# A Helical Minibinder on a TetR-Type Protein Surface

The binder covers a mostly helical surface of its target, an HTH tetR-type domain-containing protein. Leucine, valine and alanine side chains form a nonpolar patch there, with several glutamates, a proline and an acidic loop nearby.

Target sequence: MTTTDKASTKDRLLDAAAELFYRDGVSIGVEALCRTAGVSKRSMYQLFASKDEVLAASLERRAPGYAAQLQPGPDDAHTPRERILYVFEKAEKMSVEPDYQGCPFLAALVELKDPEHLASLVAREAKEQLQEAFRTQAELGGARDPELLARQLMLVFDGASARAGARIEKLDGLTTATATTLLDAAGVA

The binder has 63 residues and meets this surface with two helices.

Starting sequence: LTPEQDKTQRAGSVRRLYRKVARTYQRVAAKAARGSTPALERHLRRFQRTLDFLSRLLADVLS

Backbone model:
């Protein structure tokens, strides 16, 4: 098997894993995963030592695209306040999609119930990067306590994504309004 | 993101995670050196497997 064949097999496996783990949960079996990916179990084990590694790699691979959907580019928002609010506006837009099931990283963490699981470590890193993005903008925006504000914004983001994903309620601007209240209280311009 | 920017961001994230796990590994290893237990040894083995995986993942991201 050539390097190009391994890359193609890996891509198919990780694409299938990202979809299946998100849609059906982390407990789906290796057989179903391989069948969906069009990959033999032998090929999977040549690439990854375990399903745990496949799940972790699929989450790591997904993280930049997920971040890109949420975060403003250079021309989308200019002030720290605008850049923070953009994230909540995008999260609300994502939440109305019919197949939305919440933040994939939070969902994995909640389902795994094992903070030392390989995939939990990867998912937590993704959550920490979003929190750090909030903290950076909070600091640039003059927040009284940038670390506290970032933690508060993450609570709002995670709660909103979980409630919308579970179809408890439609957000209808609530998450953005809540973030606005926090920004005002923290003194962020 | 361009493929080059994507590779750079992913490599950075994997490196940060590696460093965090490595620091935790070192703290647990130091504790085990003062008085090992089966629980500490299980944690050390688990962290080592994680570091091995992250090394392979980083190499793959950079390839």
């Amino acid at each position: 098997m050539t390097t190009t064949d391994k890359a193609s097999t890996k891509d198919r496996l990780l694409d299938a894993a990202a979809e299946l783990f998100y849609r059906d949960g982390v407990s789906i079996g290796v057989e179903a995963l391989c069948r969906t990916a069009g990959v033999s179990k032998r090929s999977m084990y040549q690439l990854f030592a375990s399903k745990d590694e496949v799940l972790a790699a699929s989450l790591e691979r997904r993280a930049p695209g997920y971040a890109a959907q949420l975060q403003p580019g250079p021309d989308d928002a200019h002030t720290p306040r605008e850049r923070i609010l953009y994230v909540f506006e995008k999260a609300e837009k994502m939440s109305v999609e019919p197949d939305y099931q919440g933040c994939p990283f939070l969902a994995a963490l909640v389902e795994l119930k094992d903070p030392e699981h390989l995939a939990s470590l990867v998912a937590r890193e993704a959550k920490e990067q979003l929190q750090e993005a909030f903290r950076t903008q909070a600091e640039l925006g003059g927040a009284r306590d940038p670390e506290l504000l970032a933690r508060q914004l993450m609570l709002v983001f995670d709660g909103a994504s979980a409630r919308a994903g579970a179809r408890i309620e439609k957000l209808d601007g609530l998450t953005t309004a809540t973030a606005t209240t926090l920004l005002d209280a923290a003194g962020v311009a | 993101l361009t493929p080059e920017q994507d590779k750079t961001q992913r490599a950075g994230s994997v490196r940060r995670l590696y460093r965090k796990v490595a620091r935790t590994y070192q703290r647990v290893a130091a504790k085990a050196a003062r008085g090992s237990t089966p629980a500490l040894e299980r944690h050390l083995r688990r962290f080592q497997r994680t570091l091995d995986f992250l090394s392979r993942l980083l190499a793959d991201v950079l390839s």

All structures and binding outcomes described here come from computation, not from experiment.

At the start, binder helix 1 sets R10 and V14 against target E60, L17 against target L121 and V122, and R16 and K20 against target E125. On helix 2, binder H43 and R46 meet the acidic loop, T50 and F53 rest on target L118, and R56, L57 and D60 reach target E53, E60 and K10, respectively. Each variant carries mutations in the binder and is compared with its parent, the best design up to that point.

## 1. R10->Q/R16->L

Binding after R10->Q/R16->L is predicted to be far weaker. In the parent, these helix 1 arginines form salt bridges, R10 with target E60 and R16 with target E125, and R16 also hydrogen-bonds to target Q129. The neutral replacements still lie against the glutamates, but those polar links disappear. Lost charge pairing is the likely cause, although the cost cannot be divided between the mutations.

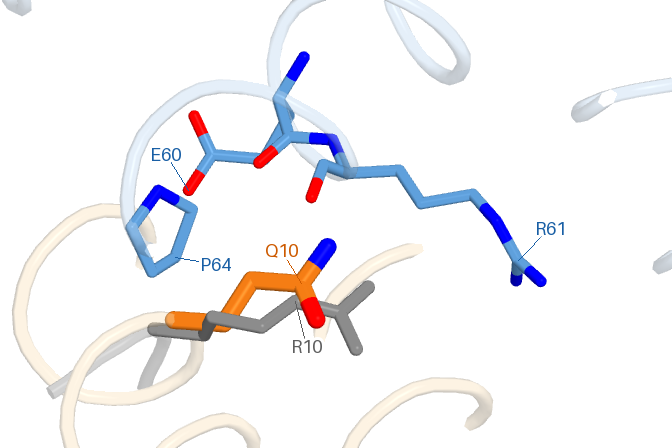
R10->Q is shown with the old side chain in gray, the new one in orange, and target E60, R61 and P64 in blue. Only one of the repeated predictions is pictured each time, with dashes for its possible hydrogen bonds; the discussion ignores those that don't recur across predictions.

## 2. S13->E

Under S13->E, the modelled interface becomes weaker. Binder S13, on helix 1, only grazes target E125 and Q129, and the glutamate makes similarly faint contact with target A63, P64 and E125. Elsewhere, binder R10 gains contact with target R61, while binder F53 loses target A57. An added negative charge near E125 plausibly brings repulsion with little in return.

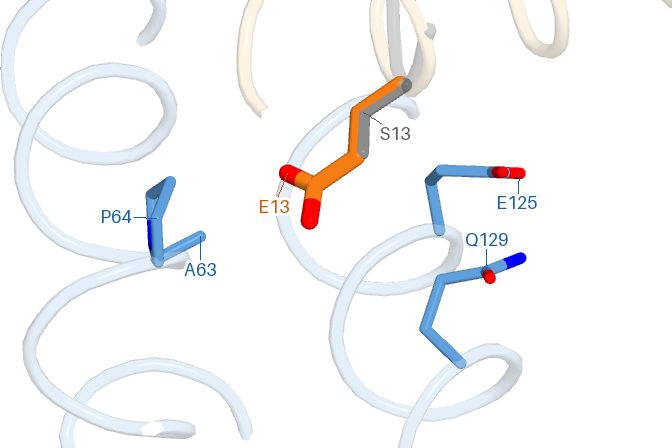
S13->E is shown with target A63, P64, E125 and Q129.

## 3. S13->K/V61->R

The variant S13->K/V61->R is flagged as probably far looser than the parent. Both original residues are marginal to the interface, S13 near target E125 and Q129, and V61, at the end of helix 2, near target E60. The variant cannot be placed reliably on the target, so contacts do not explain the loss. Adding positive charge near acidic residues is evidently no guarantee of a better prediction.

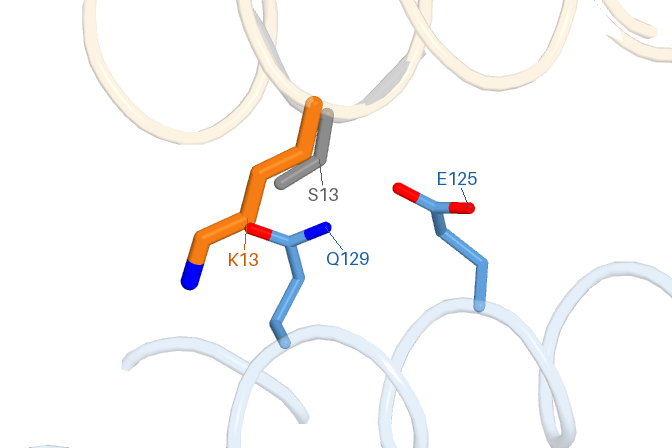
S13->K is shown near target E125 and Q129, with the variant laid onto the parent's pose.

## 4. R10->Y

After R10->Y, the predicted affinity is much lower. Binder R10 pairs with target E60 and lies against target P64, whereas the tyrosine variant has no dependable binding geometry. An aromatic ring could in principle cover a proline, but it cannot supply a salt bridge. This single mutation suggests that arginine's charge or reach matters here.

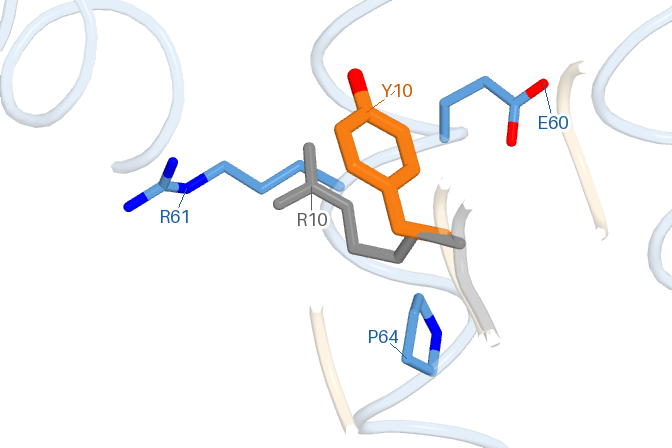
R10->Y is shown with target E60, R61 and P64.

## 5. V21->L

With V21->L, binding drops in the model. Valine and leucine at this helix 1 position both merely brush target L121, so the contacts leave the decline unexplained. One possibility is that the compact, beta-branched valine fits the available space better than a longer side chain.

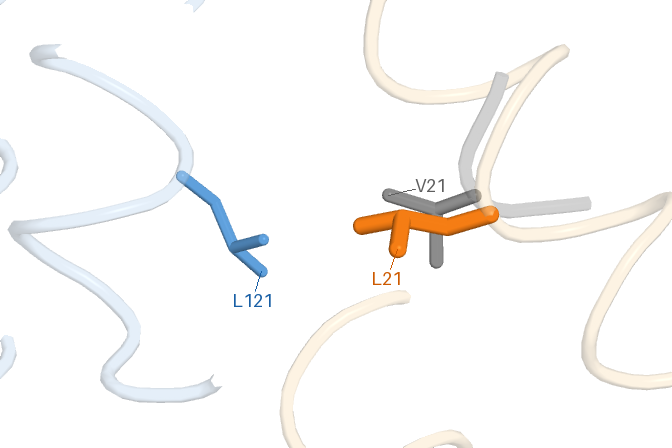
V21->L is shown beside target L121.

## 6. R10->V/V61->E

Binding after R10->V/V61->E is computed to be far weaker. Binder V10 keeps the contact with target P64 but gives up the salt bridge to target E60. Position 61 exchanges a glancing contact with target E60 for one with target K10, and binder L1 settles against target P64 and A68. The mutations are not separated, but the result agrees with the other replacements of R10: nonpolar contact does not appear to substitute for its charge.

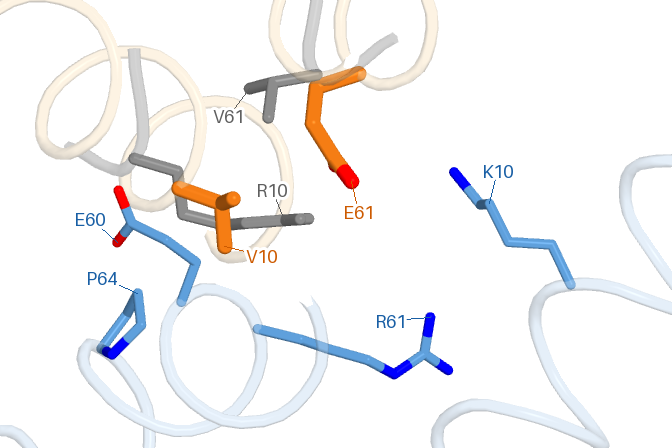
R10->V/V61->E is shown with target K10, E60, R61 and P64.

## 7. D60->S

Under D60->S, the predicted interface is about as strong as before, and the parent is retained. Binder D60, near the end of helix 2, forms a salt bridge with target K10. Serine offers that lysine a hydrogen bond instead, and binder L57 gains contact with target A57. Either these compensate or the ion pair contributes little, as is common where water competes for charged groups.

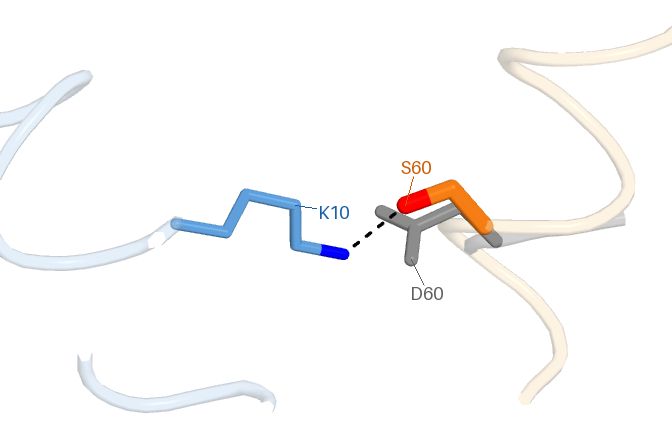
D60->S is shown beside target K10.

## 8. L17->F

The model marks L17->F as probably much looser than the parent. Binder L17 sits on the nonpolar patch, against target L121 and V122, and no trustworthy arrangement of the complex emerges with phenylalanine. Both side chains are hydrophobic, so the likely difficulty is the size and shape of the rigid ring.

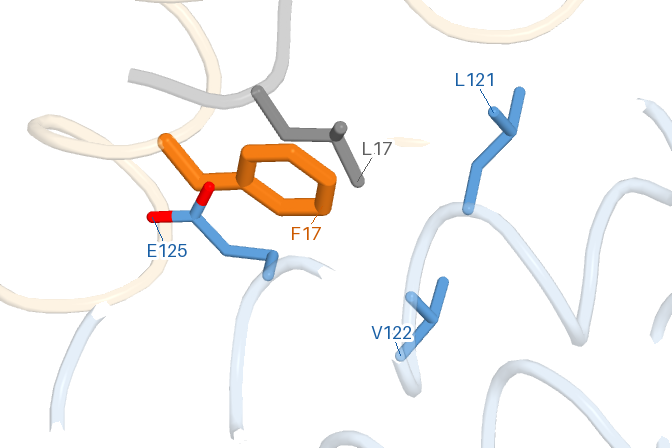
L17->F is shown with target L121, V122 and E125.

## 9. T50->A

After T50->A, the expected affinity is higher, and this variant becomes the parent. Binder T50, on helix 2, rests against target L118, while alanine only skims target L118 and L121. Added contact therefore cannot account for the gain. Alanine favors a helix more than threonine does and removes a hydroxyl from beside a leucine, and either effect could help.

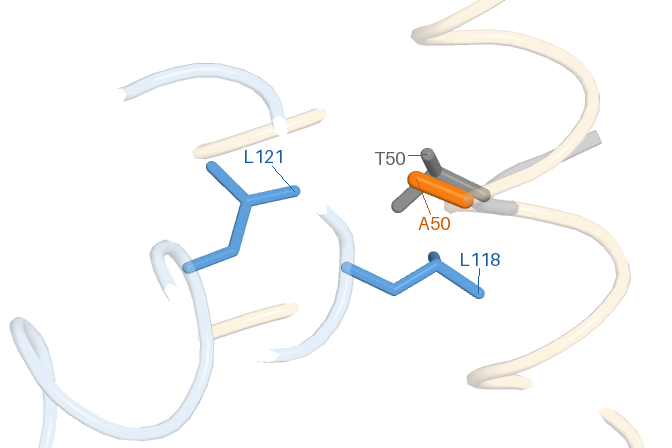
T50->A is shown with target L118 and L121.

## 10. F47->L

With F47->L, modelled binding holds roughly steady, and the parent is unchanged. The ring of binder F47, on helix 2, leans on E116 in the target's loop, which the smaller leucine hardly reaches. Contact between an aromatic ring and this charged residue seems to be worth little.

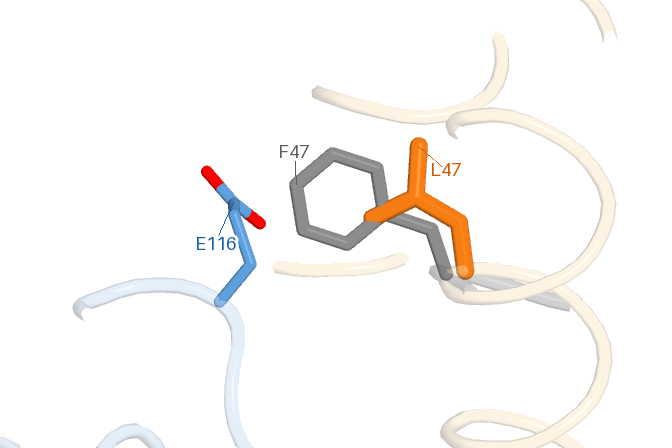
F47->L is shown beside target E116.

## 11. L17->K/L57->R

Binding after L17->K/L57->R is predicted to be much weaker. In this parent, binder L17 touches target L121, V122 and E125, and binder L57 touches target E60. Each new positive charge might seem to have a glutamate within reach, yet the model finds no convincing placement for the variant. Putting lysine on the nonpolar patch is a plausible penalty, though the arginine may also contribute.

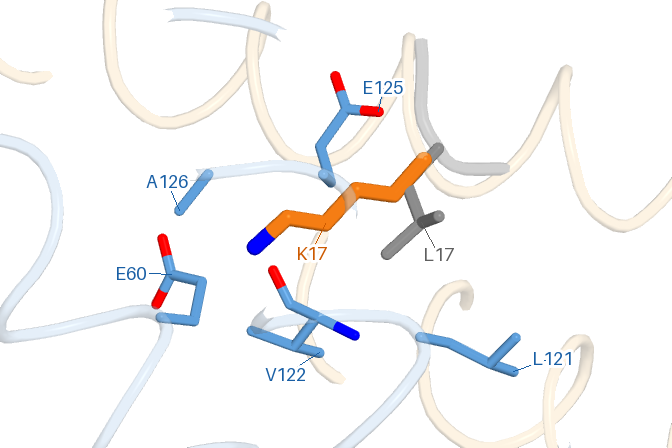
L17->K is shown with target E60, L121, V122, E125 and A126, with the variant superimposed on the parent's pose.

## 12. L17->I

Under L17->I, the computed interface becomes stronger, and the mutation joins T50->A in the parent. Isoleucine meets the same target residues as leucine: L121, V122 and E125. One helical turn to either side, binder S13 now lies against target E125 and binder V21 against target L121, while binder H43 loses its hydrogen bond to target E116. Moving the branch point while preserving volume and hydrophobicity may let helix 1 sit more snugly.

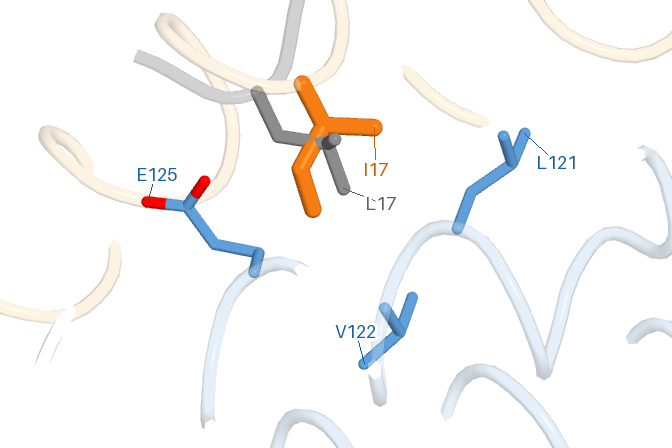
L17->I is shown with target L121, V122 and E125.

## 13. F47->G

By prediction, F47->G is probably indistinguishable from the parent, and it is not carried forward. Binder F47 contacts target E116, whereas glycine makes no persistent contact with the target. That the whole side chain can go with so little effect supports the view that this contact is dispensable.

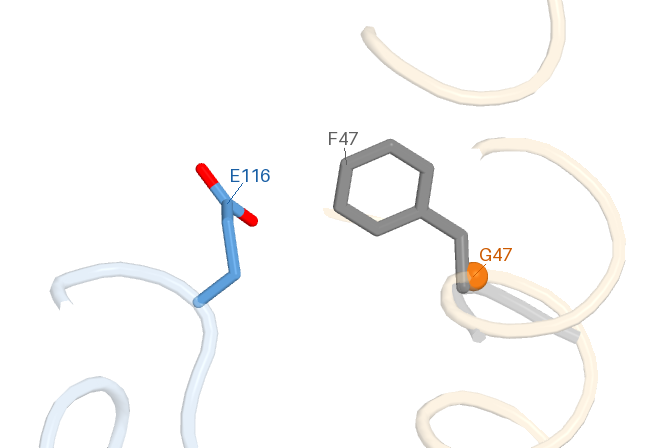
F47->G is shown beside target E116.

## 14. V14->R/R16->E

After V14->R/R16->E, the modelled affinity is far lower. Binder R14 preserves valine's contact with target E60 and adds a salt bridge to it. Binder E16, however, loses the arginine's links to target E125 and Q129, and binder I17 comes away from target L121 and V122. New hydrogen bonds, from binder S13 to target Q129 and binder H43 to target E116, do not make up the difference. Repulsion from E125 may displace helix 1, but an effect of the bulkier R14 cannot be excluded.

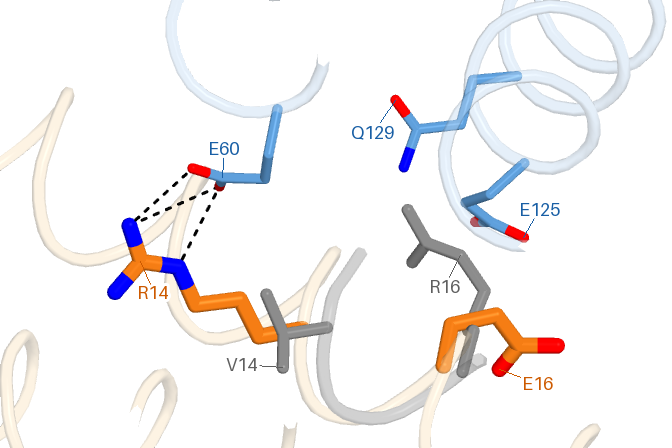
V14->R/R16->E is shown with target E60, E125 and Q129.

## 15. Q9->I/F47->L

With Q9->I/F47->L, binding rises in the model, and both mutations pass into the parent. Binder Q9, on helix 1, has no lasting target contact, but isoleucine reaches the nonpolar ring of target P64. Binder L47 again retains only a trace of the contact with target E116. Elsewhere, binder L1 meets target P64 and binder R10 meets target R61, while target E116 regains its hydrogen bond with binder H43 and loses its salt bridge with binder R46. Since F47->L alone is about neutral in an earlier parent, I9 is the likelier source of the gain, though it is not tested alone.

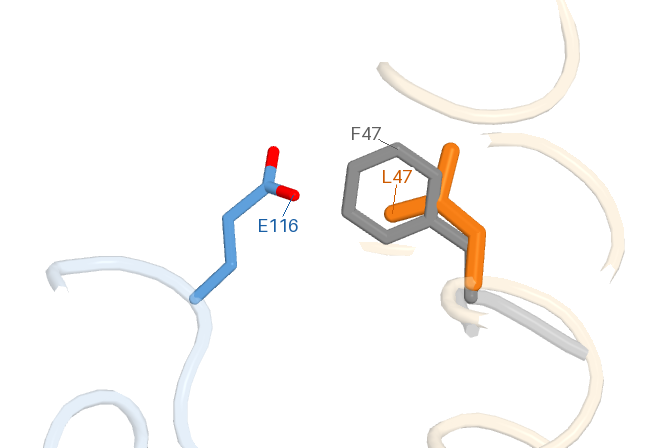
F47->L is shown with target E116.

## 16. F53->Y

Binding after F53->Y is expected to be far weaker. Binder F53, on helix 2, nestles among target E53, A56 and L118. Tyrosine adds only a hydroxyl, yet the position of the binder becomes uncertain. The site may lack room for that group, or a hydrogen-bond partner to repay its removal from water.

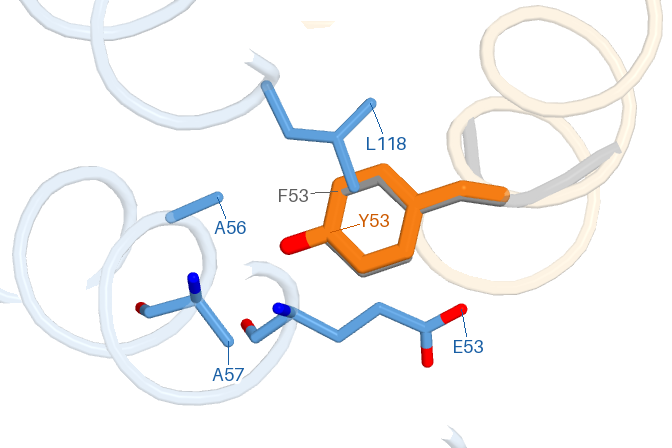
F53->Y is shown with target E53, A56, A57 and L118, with the variant overlaid on the parent's pose.

## 17. D6->L

Under D6->L, the modelled interface is neither appreciably stronger nor weaker, so the parent stands. Binder D6, early in helix 1, scarcely meets target P64, and leucine makes fuller contact. At the same time, binder L1 and I9 lose that proline, and binder R10 lies less closely against target E60. The new contact appears to replace existing ones without adding to them.

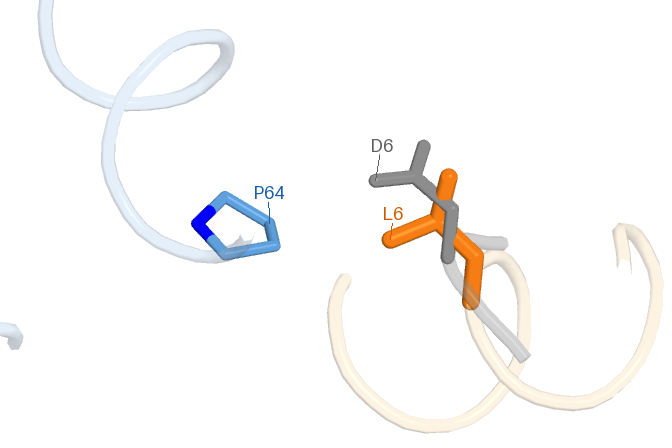
D6->L is shown beside target P64.

## 18. V21->W

The variant V21->W is flagged as probably far looser than the parent. Binder V21 rests on target L121. Tryptophan keeps that contact and extends to target E116, which also regains its salt bridge with binder R46, but binder S13 loses contact with target E125. Taken with V21->L, the result suggests that extra bulk here disturbs the seating of helix 1, even when the side chain touches more of the target.

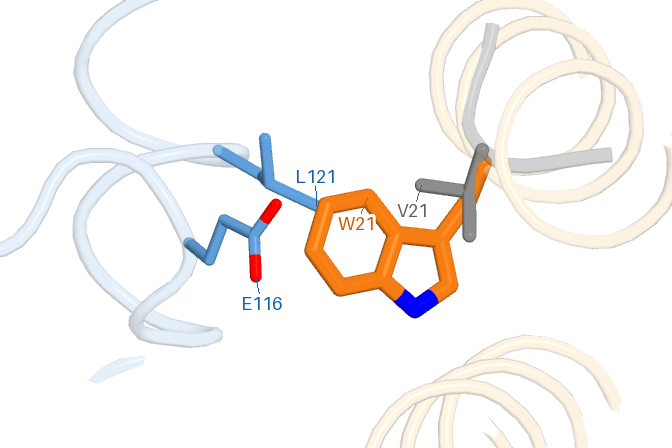
V21->W is shown with target E116 and L121.

## The best design and what the target favors

The best design is variant 15, which carries Q9->I/L17->I/F47->L/T50->A relative to the start. It is predicted to bind far better than the starting design, and its interface is modelled with confidence.

Final sequence: LTPEQDKTIRAGSVRRIYRKVARTYQRVAAKAARGSTPALERHLRRLQRALDFLSRLLADVLS

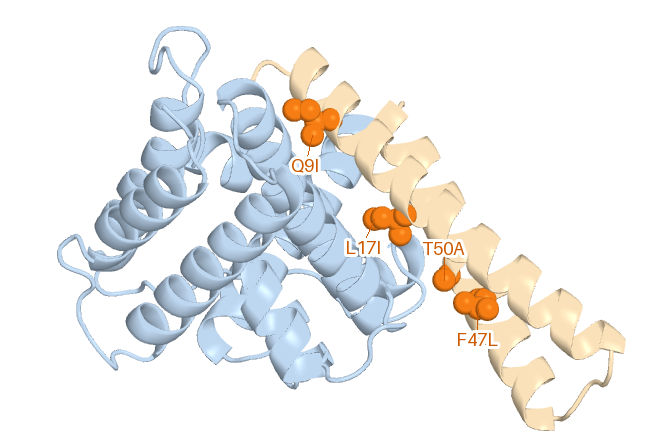
The whole final complex is shown with the target in pale blue, the binder in pale orange, and side chains that differ from the start as orange spheres.

The predictions favor a closely fitted hydrophobic center. Binder position 17, over target L121 and V122, does best with isoleucine among the residues tried. Position 21 prefers valine to larger side chains, and position 53, against target A56 and L118, prefers phenylalanine to tyrosine. Alanine suits position 50 better than threonine, and a nonpolar residue at position 9 probably helps by covering target P64.

Around this center, the predictions favor positive charges at particular sites: binder R10 facing target E60 and, on the evidence of paired mutations only, binder R16 facing target E125 and Q129. In the final model, binder K20 also pairs with target E125 and E128, binder R46 with target D114, and binder R56 with target E53, although no variant tests these residues. Binder positions 6, 47 and 60 tolerate the replacements tried.

The changes to avoid, by these predictions, are removal of R10, an aromatic ring at position 17, extra bulk at 21, a hydroxyl on the ring at 53, and an acidic side chain at 13. Lysine at 13 or 17 and glutamate at 16 are also suspect, though each appears only alongside another mutation. On this surface, the shape of a side chain and the placement of its charge appear to matter more than how much of the target it touches.